# Mutating a nanobody against an archaeal serine–tRNA ligase

A leucine set between an aspartate and a proline, in a loop joining two helical stretches, was the most distinctive residue of the site. The target was serine–tRNA ligase from a Marine Group I thaumarchaeote, and the sequence used may represent just one domain.

Target sequence: MKNRQRKNLRRQGAIERIEPTIEKYEKILPAEKELLKLMRKEKDLPPNNIPMMEKKIKQFEKKLERAKNTLENTKANLNG

Starting nanobody (VHH): QVQLQESGGGLVQSGGSLRLSCAASRNIFGNYHFGWYRQAPGNQRELVASILDEGMVSYVDSVKGRFTISRDIAENTVYLQMNSLNPEDTAVYYCKGLGVDDGEAGRYWGKGTQVTVSS

Predicted complex (target, then binder):
């Protein structure tokens, strides 16, 4: 009776959860890149802090890319 | 904007301990890189300890093994546990933050807290 209706409700719920996450990361990521620029200018910052921050930014970029792909696929299945 | 507030300074006898706190005035879910600095009269301000997100810490050689920096991310607070204090540790201690506030990266200094170690 409406296995397709249940799947669409679950997909809409997933969309409502993932869209705020994408919005959060899109705000955080540019700010973290600006922080890295400040860190590179600091005279007294321990030098291994830079590679750690670069790694953190790359991890955020991967998480954002995966979230956007999941959202796109979920929306396509809902509308298809 | 973010304000940093140090507390926990005071007068202590040589060999004693103090715990400094540095609280940020806004709860910001960006990572802040914190350092403790100190300045004795007539000297330049010097780095004492620093902490990066995920607990990566660094110390100046003169305090290694005696001082411990730590942070409570949920409380936006950084600590400096100072053990085995000696008179050479007497200084005003400052907290410095390097972080993001409302999408904008910045540098922030506290006003300092006096630590005096009597012989």
């Amino acid at each position: 009776m409406k296995n397709r209706q249940r799947k669409n409700l679950r997909r809409q719920g997933a969309i409502e959860r993932i869209e705020p996450t994408i919005e959060k990361y899109e705000k955080i990521l540019p700010a973290e890149k600006e922080l890295l620029k400040l860190m590179r200018k600091e005279k007294d910052l321990p030098p291994n802090n830079i590679p750690m921050m670069e790694k953190k930014i790359k991890q955020f970029e991967k998480k954002l890319e995966r979230a956007k792909n999941t959202l796109e696929n979920t929306k396509a299945n809902l509308n298809g | 904007q973010v304000q940093l507030q140090e507390s926990g300074g005071g007068l202590v006898q040589s060999g004693g301990s103090l715990r400094l706190s540095c609280a940020a005035s806004r709860n910001i879910f960006g990572n802040y890189h914190f350092g403790w600095y100190r300045q004795a009269p007539g000297n330049q301000r010097e780095l004492v300890a620093s902490i990066l997100d995920e607990g990566m810490v660094s110390y100046v050689d003169s305090v290694k093994g005696r001082f411990t920096i730590s942070r409570d991310i949920a409380e936006n607070t950084v600590y400096l546990q100072m053990n085995s204090l000696n008179p050479e540790d007497t200084a005003v201690y400052y907290c410095k933050g390097l972080g993001v506030d409302d999408g904008e990266a910045g540098r922030y200094w506290g006003k300092g807290t006096q630590v005096t170690v009597s012989s």

All structures and effects on binding were computed, and none was measured. Numbering runs sequentially along each chain and follows no antibody scheme. Every mutation was made in the binder, on the best design so far, called the incumbent.

## 1. L98I + G103Y

Both mutations lay in CDR3. The starting design could not be placed reliably on the target, so the partners of L98 and G103 were unknown. Predicted binding was weaker, and the start remained the incumbent. The mutant also lacked a dependable pose, leaving no contacts to explain the loss.

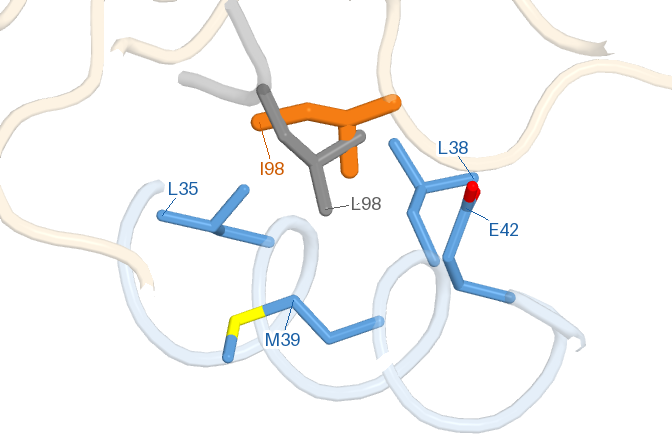
L98I, with the old side chain in gray, the new one in orange and target residues L35, L38, M39 and E42 in blue. In every panel, a dashed line is a polar contact in that particular model; the text counts only contacts that most of the models share.

## 2. N31F + A105L

N31 in CDR1 and A105 in CDR3, neither with known partners, became larger and more hydrophobic. The pair was predicted to be neutral and was not kept. The added nonpolar surface did not settle the binder's position.

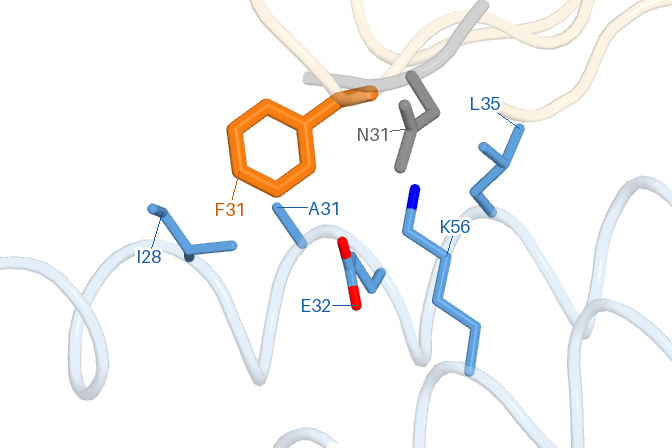
N31F with target residues I28, A31, E32, L35 and K56.

## 3. G30L + M56N

Leucine replaced the flexible G30 in CDR1, and a polar amide replaced M56 in CDR2; the old contacts were undefined. The modelled interface was essentially unchanged, so the incumbent stayed. With placement still uncertain, two harmless mutations could not be distinguished from two that cancelled.

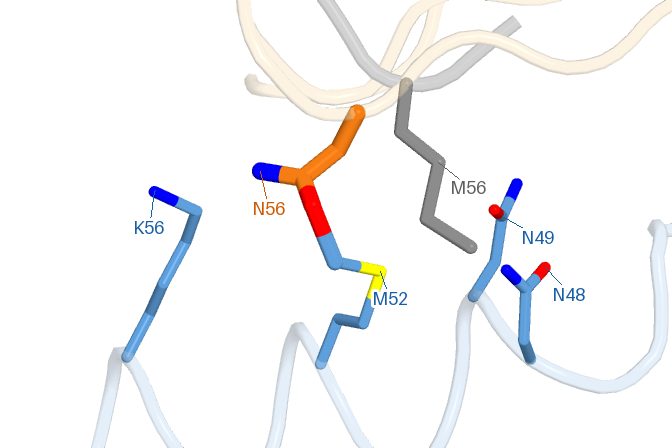
M56N with target residues N48, N49, M52 and K56.

## 4. G30K + S50I

This mutant put a positive charge at G30 and a branched hydrocarbon at S50 in CDR2, both without assigned contacts. It was predicted to destabilize the complex and was dropped. No trustworthy pose emerged to show whether charge or bulk was responsible.

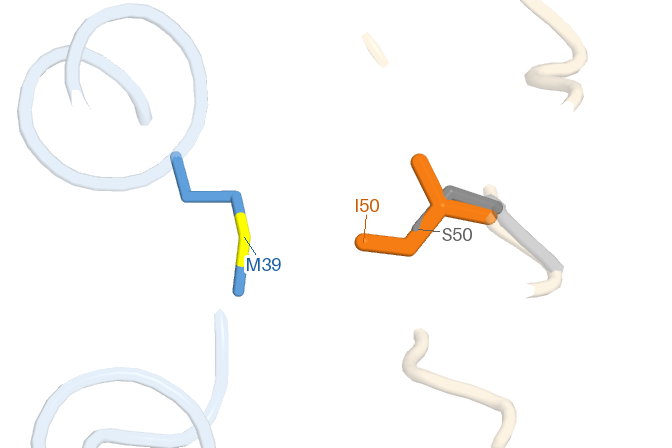
S50I with target M39, the old binder superimposed on the new pose.

## 5. S58A + L98D + G103V

S58 in CDR2 lost its hydroxyl, while in CDR3 L98 became acidic and G103 gained a side chain. None had established partners. The combination was predicted to be deleterious and was discarded. Its pose was unresolved, though a carboxylate would be costly wherever the leucine had been buried.

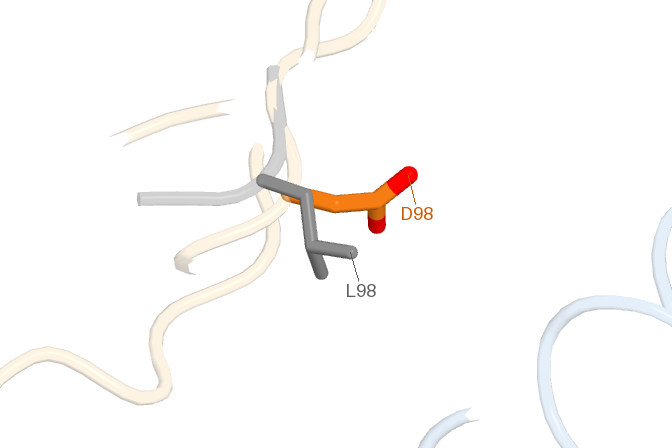
L98D, with the old binder laid onto the new pose and no target residue near enough to draw.

## 6. S50F + L52F + S58R

Three CDR2 residues with unknown contacts were enlarged, two to aromatics and one to arginine. The modelled interface deteriorated, and the incumbent stood. Crowding among these neighbours was conceivable, but the pose was too uncertain to show it.

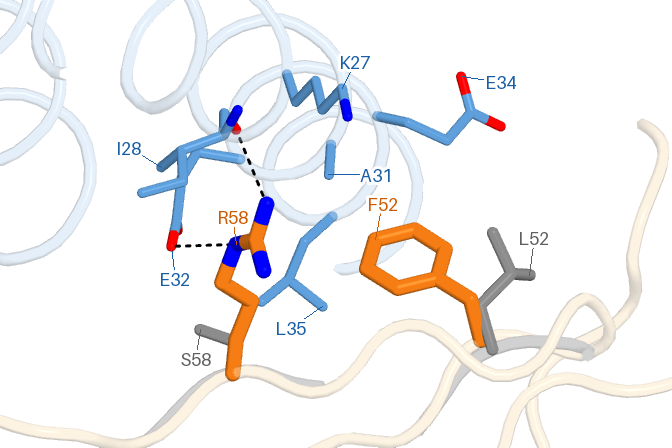
L52F and S58R with target K27, I28, A31, E32, E34 and L35, the old binder overlaid on the new pose.

## 7. V100M + A105R

Long, flexible side chains replaced V100 and A105 in CDR3, whose partners were undetermined. They were predicted to be tolerated without benefit and were not carried forward. Neither could be assigned a contact.

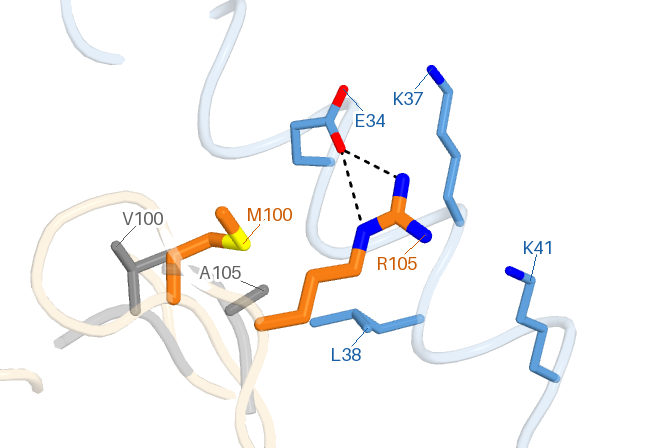
A105R and V100M with target residues E34, K37, L38 and K41.

## 8. L98D + V100I

Aspartate again replaced L98, now with a slightly larger branched residue at V100; neither original had defined contacts. Predicted binding weakened, and the mutant was set aside. It gave no reliable pose, but sharing L98D with mutant 5 cast suspicion on that charge.

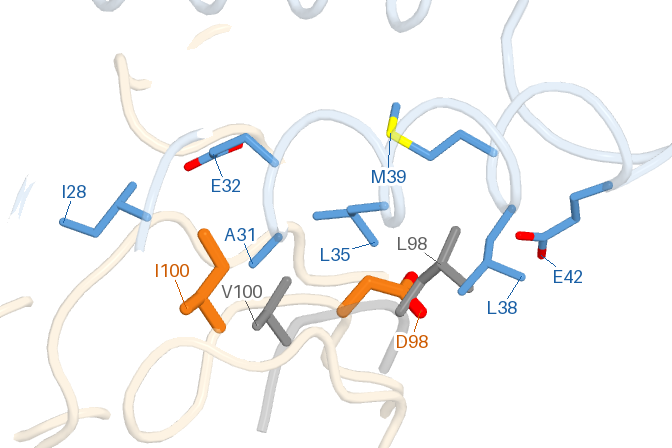
L98D and V100I with target residues including A31, E32, L35, L38, M39 and E42.

## 9. L52W + G106A

L52 in CDR2 became tryptophan and G106 in CDR3 gained a methyl group, both at positions with no known partners. The predicted effect was neutral, and the incumbent was retained. Placement remained doubtful, although a large ring at position 52 did not appear necessarily harmful.

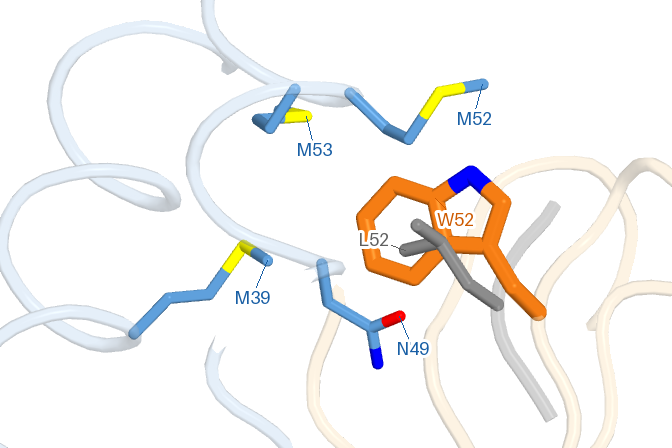
L52W with target residues M39, N49, M52 and M53.

## 10. L52P + L98F

Two leucines with unassigned contacts were exchanged, for proline in CDR2 and phenylalanine in CDR3. This was predicted to be damaging and was not kept. There were no dependable contacts to interpret; either proline's backbone restriction or the ring's shape might have mattered.

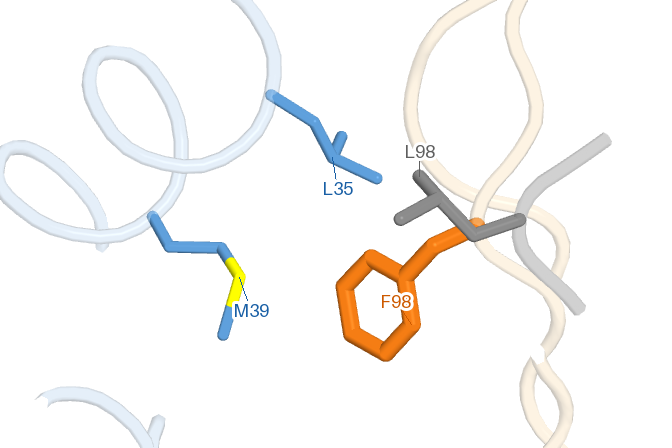
L98F with target L35 and M39, the old binder superimposed on the new pose.

## 11. L98F + G103L + A105K

Three CDR3 residues, their partners still unknown, received an aromatic, an aliphatic and a basic side chain. The complex was predicted to be less stable, leaving the incumbent in place. The pose offered no explanation, but every mutant lacking L98 had now fared worse.

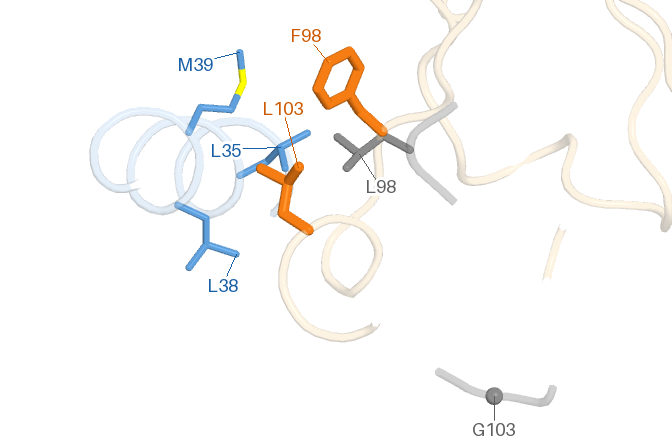
L98F and G103L with target L35, L38 and M39, the old binder overlaid on the new pose.

## 12. G99S + G103Y

Two CDR3 glycines without defined contacts acquired hydroxyl-bearing side chains. The modelled interface deteriorated, and the mutant was rejected. Its position was again ambiguous. G103Y had also appeared in mutant 1, but was never tested alone.

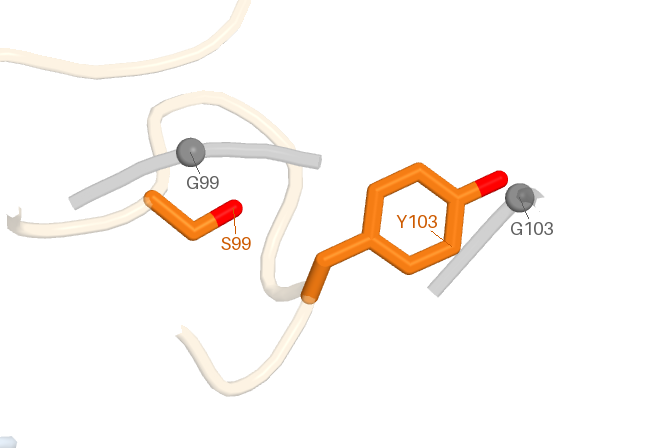
G99S and G103Y, with the old binder laid onto the new pose and no target residue within drawing distance.

## 13. H33W + E104R

H33 in CDR1 became a larger aromatic, and the charge of E104 in CDR3 was reversed; neither had known partners. The pair was predicted to stabilize the complex, and this mutant became the incumbent.

The binder now adopted an interpretable pose. W33 lay against target L45, the loop leucine, and hydrogen-bonded to target N49. An indole suits such a spot because it offers both a broad nonpolar face and an NH donor. R104 made no persistent target contact. Tryptophan was therefore the likelier contributor, although the mutations were not separated and the charge reversal could have eased approach to the site's acidic residues.

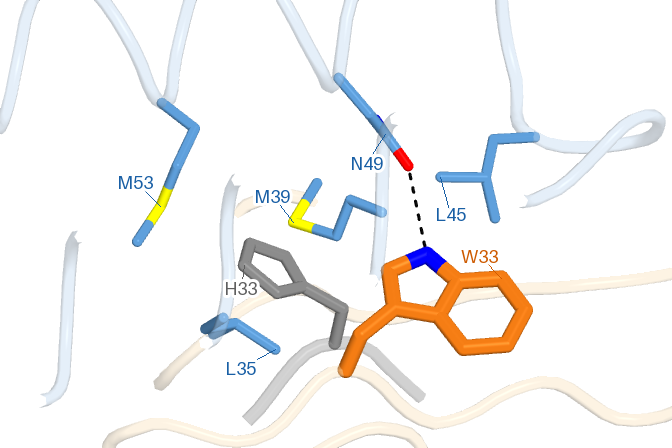
H33W with target residues L35, M39, L45, N49 and M53.

## 14. W33K + S50I + G99R

Lysine replaced W33, the partner of target L45 and N49. S50 in CDR2, which grazed target P46, became isoleucine, and G99 in CDR3, in marginal contact with target L35, became arginine. Predicted binding was far weaker, and mutant 13 remained the incumbent.

The defined pose was lost. Removing the indole was a plausible cause, since lysine cannot supply the same flat surface, but added bulk at positions 50 and 99 could also have contributed.

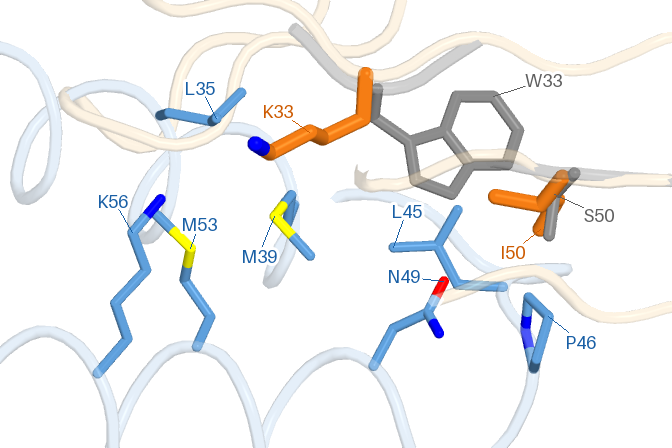
W33K and S50I with target residues including L35, L45, P46 and N49, the mutant laid onto the earlier design's pose.

## 15. N31M + V100W + R107N

In the incumbent, N31 of CDR1 hydrogen-bonded to target E32. In CDR3, V100 rested on target A31 and L35, and R107 formed a salt bridge with target E42. Replacing all three was predicted to be deleterious, and the incumbent was unchanged.

M31 had no lasting partner, W100 retained A31 but not L35, and N107 only brushed target L38 and E42. Elsewhere, binder Y32 gained packing against target E32, while binder L98 lost its packing against target L38. The forfeited polar interactions and a poorer fit of tryptophan against the helix probably outweighed the gain.

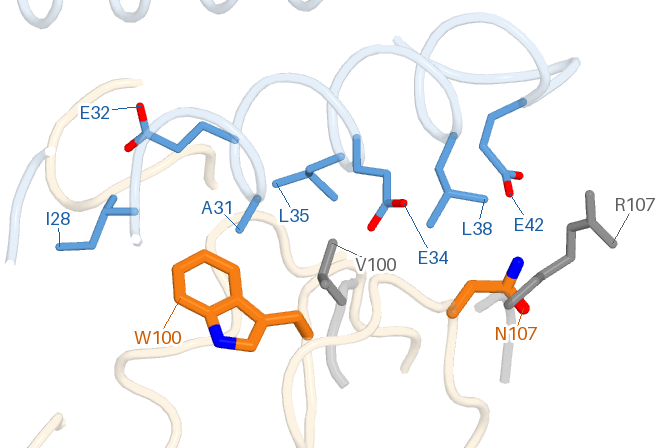
V100W and R107N with target residues including A31, E32, L35, L38 and E42.

## 16. G103L + A105P

Both mutations lay in CDR3, where G103 had no consistent target contact and A105 only skimmed target E34 and L38. The modelled interface improved, making this the new incumbent.

L103 packed against target K27 and I28, and P105 against target E34 and L35. The binder's framework residue L47 also came to rest on target D44. Leucine can cover both an isoleucine and the hydrocarbon stem of a lysine, while proline may have stiffened the loop in a useful shape. G103L had also been part of the unsuccessful mutant 11, so any benefit apparently depended on the accompanying residues.

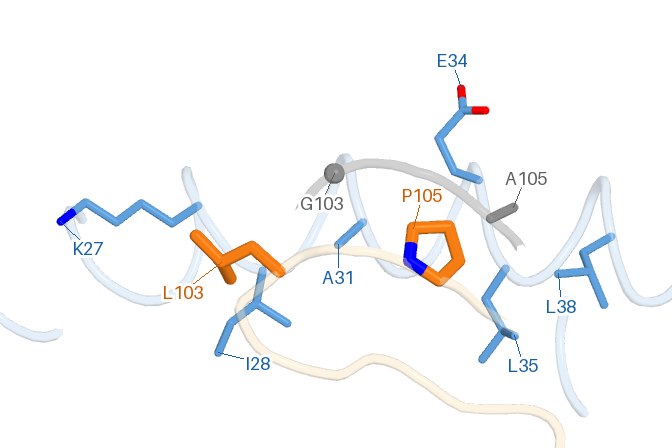
A105P and G103L with target residues K27, I28, A31, E34, L35 and L38.

## 17. N31S + G99V + V100I

In this incumbent, N31 of CDR1 no longer held a steady contact. In CDR3, G99 lightly touched target L35, and V100 sat against target A31 and L35. Together the mutations were predicted to be advantageous, and all three were kept.

S31 hydrogen-bonded to target E32 and K56, made a backbone hydrogen bond with E32, and packed against target M53. Its short hydroxyl side chain seemed to fit this polar spot better than the amide had. I100 kept valine's partners and also reached E32, whereas V99 still only grazed L35. Binder M56 gained packing with target N49, and binder L98 with target M39. No single mutation could be credited, and V100I had earlier accompanied a loss when paired with L98D.

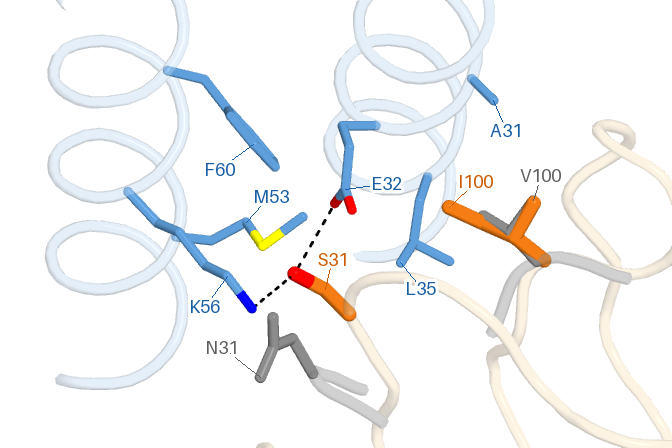
N31S and V100I with target residues A31, E32, L35, M53, K56 and F60.

## The resulting design and what the target favored

Mutant 17 was the best overall, carrying N31S + H33W + G99V + V100I + G103L + E104R + A105P. Its predicted binding was far stronger than that of the start, although confidence in the modelled interface was only moderate.

Final sequence: QVQLQESGGGLVQSGGSLRLSCAASRNIFGSYWFGWYRQAPGNQRELVASILDEGMVSYVDSVKGRFTISRDIAENTVYLQMNSLNPEDTAVYYCKGLVIDDLRPGRYWGKGTQVTVSS

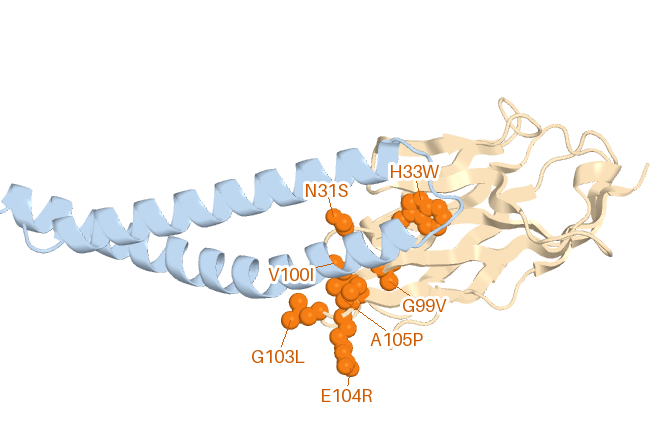
The whole final complex, with the target in pale blue, the binder in pale orange and the side chains that differ from the start as orange spheres.

The predictions favored tryptophan at binder position 33, bridging target L45 and N49. Around it, unchanged binder residues covered the target loop and the following helix: Y37 and L47 met D44, S58 met P46, and L52 and M56 lay on N49 and M52.

Along the target helix from K27 to M39, the models preferred a CDR3 of medium-sized nonpolar residues, namely L98, I100, L103 and P105. Polar partners bordered this strip. A small hydroxyl at binder position 31 served target E32 and K56, binder D53 formed a salt bridge with K56, and binder K96 and R107 paired with target E42.

The predictions argued against replacing W33 or L98, placing bulky hydrophobic residues at position 50, using tyrosine at 103 or tryptophan at 100, and removing the charge at 107. Each of these cautions came from mutations made in combination, so each remains an inference.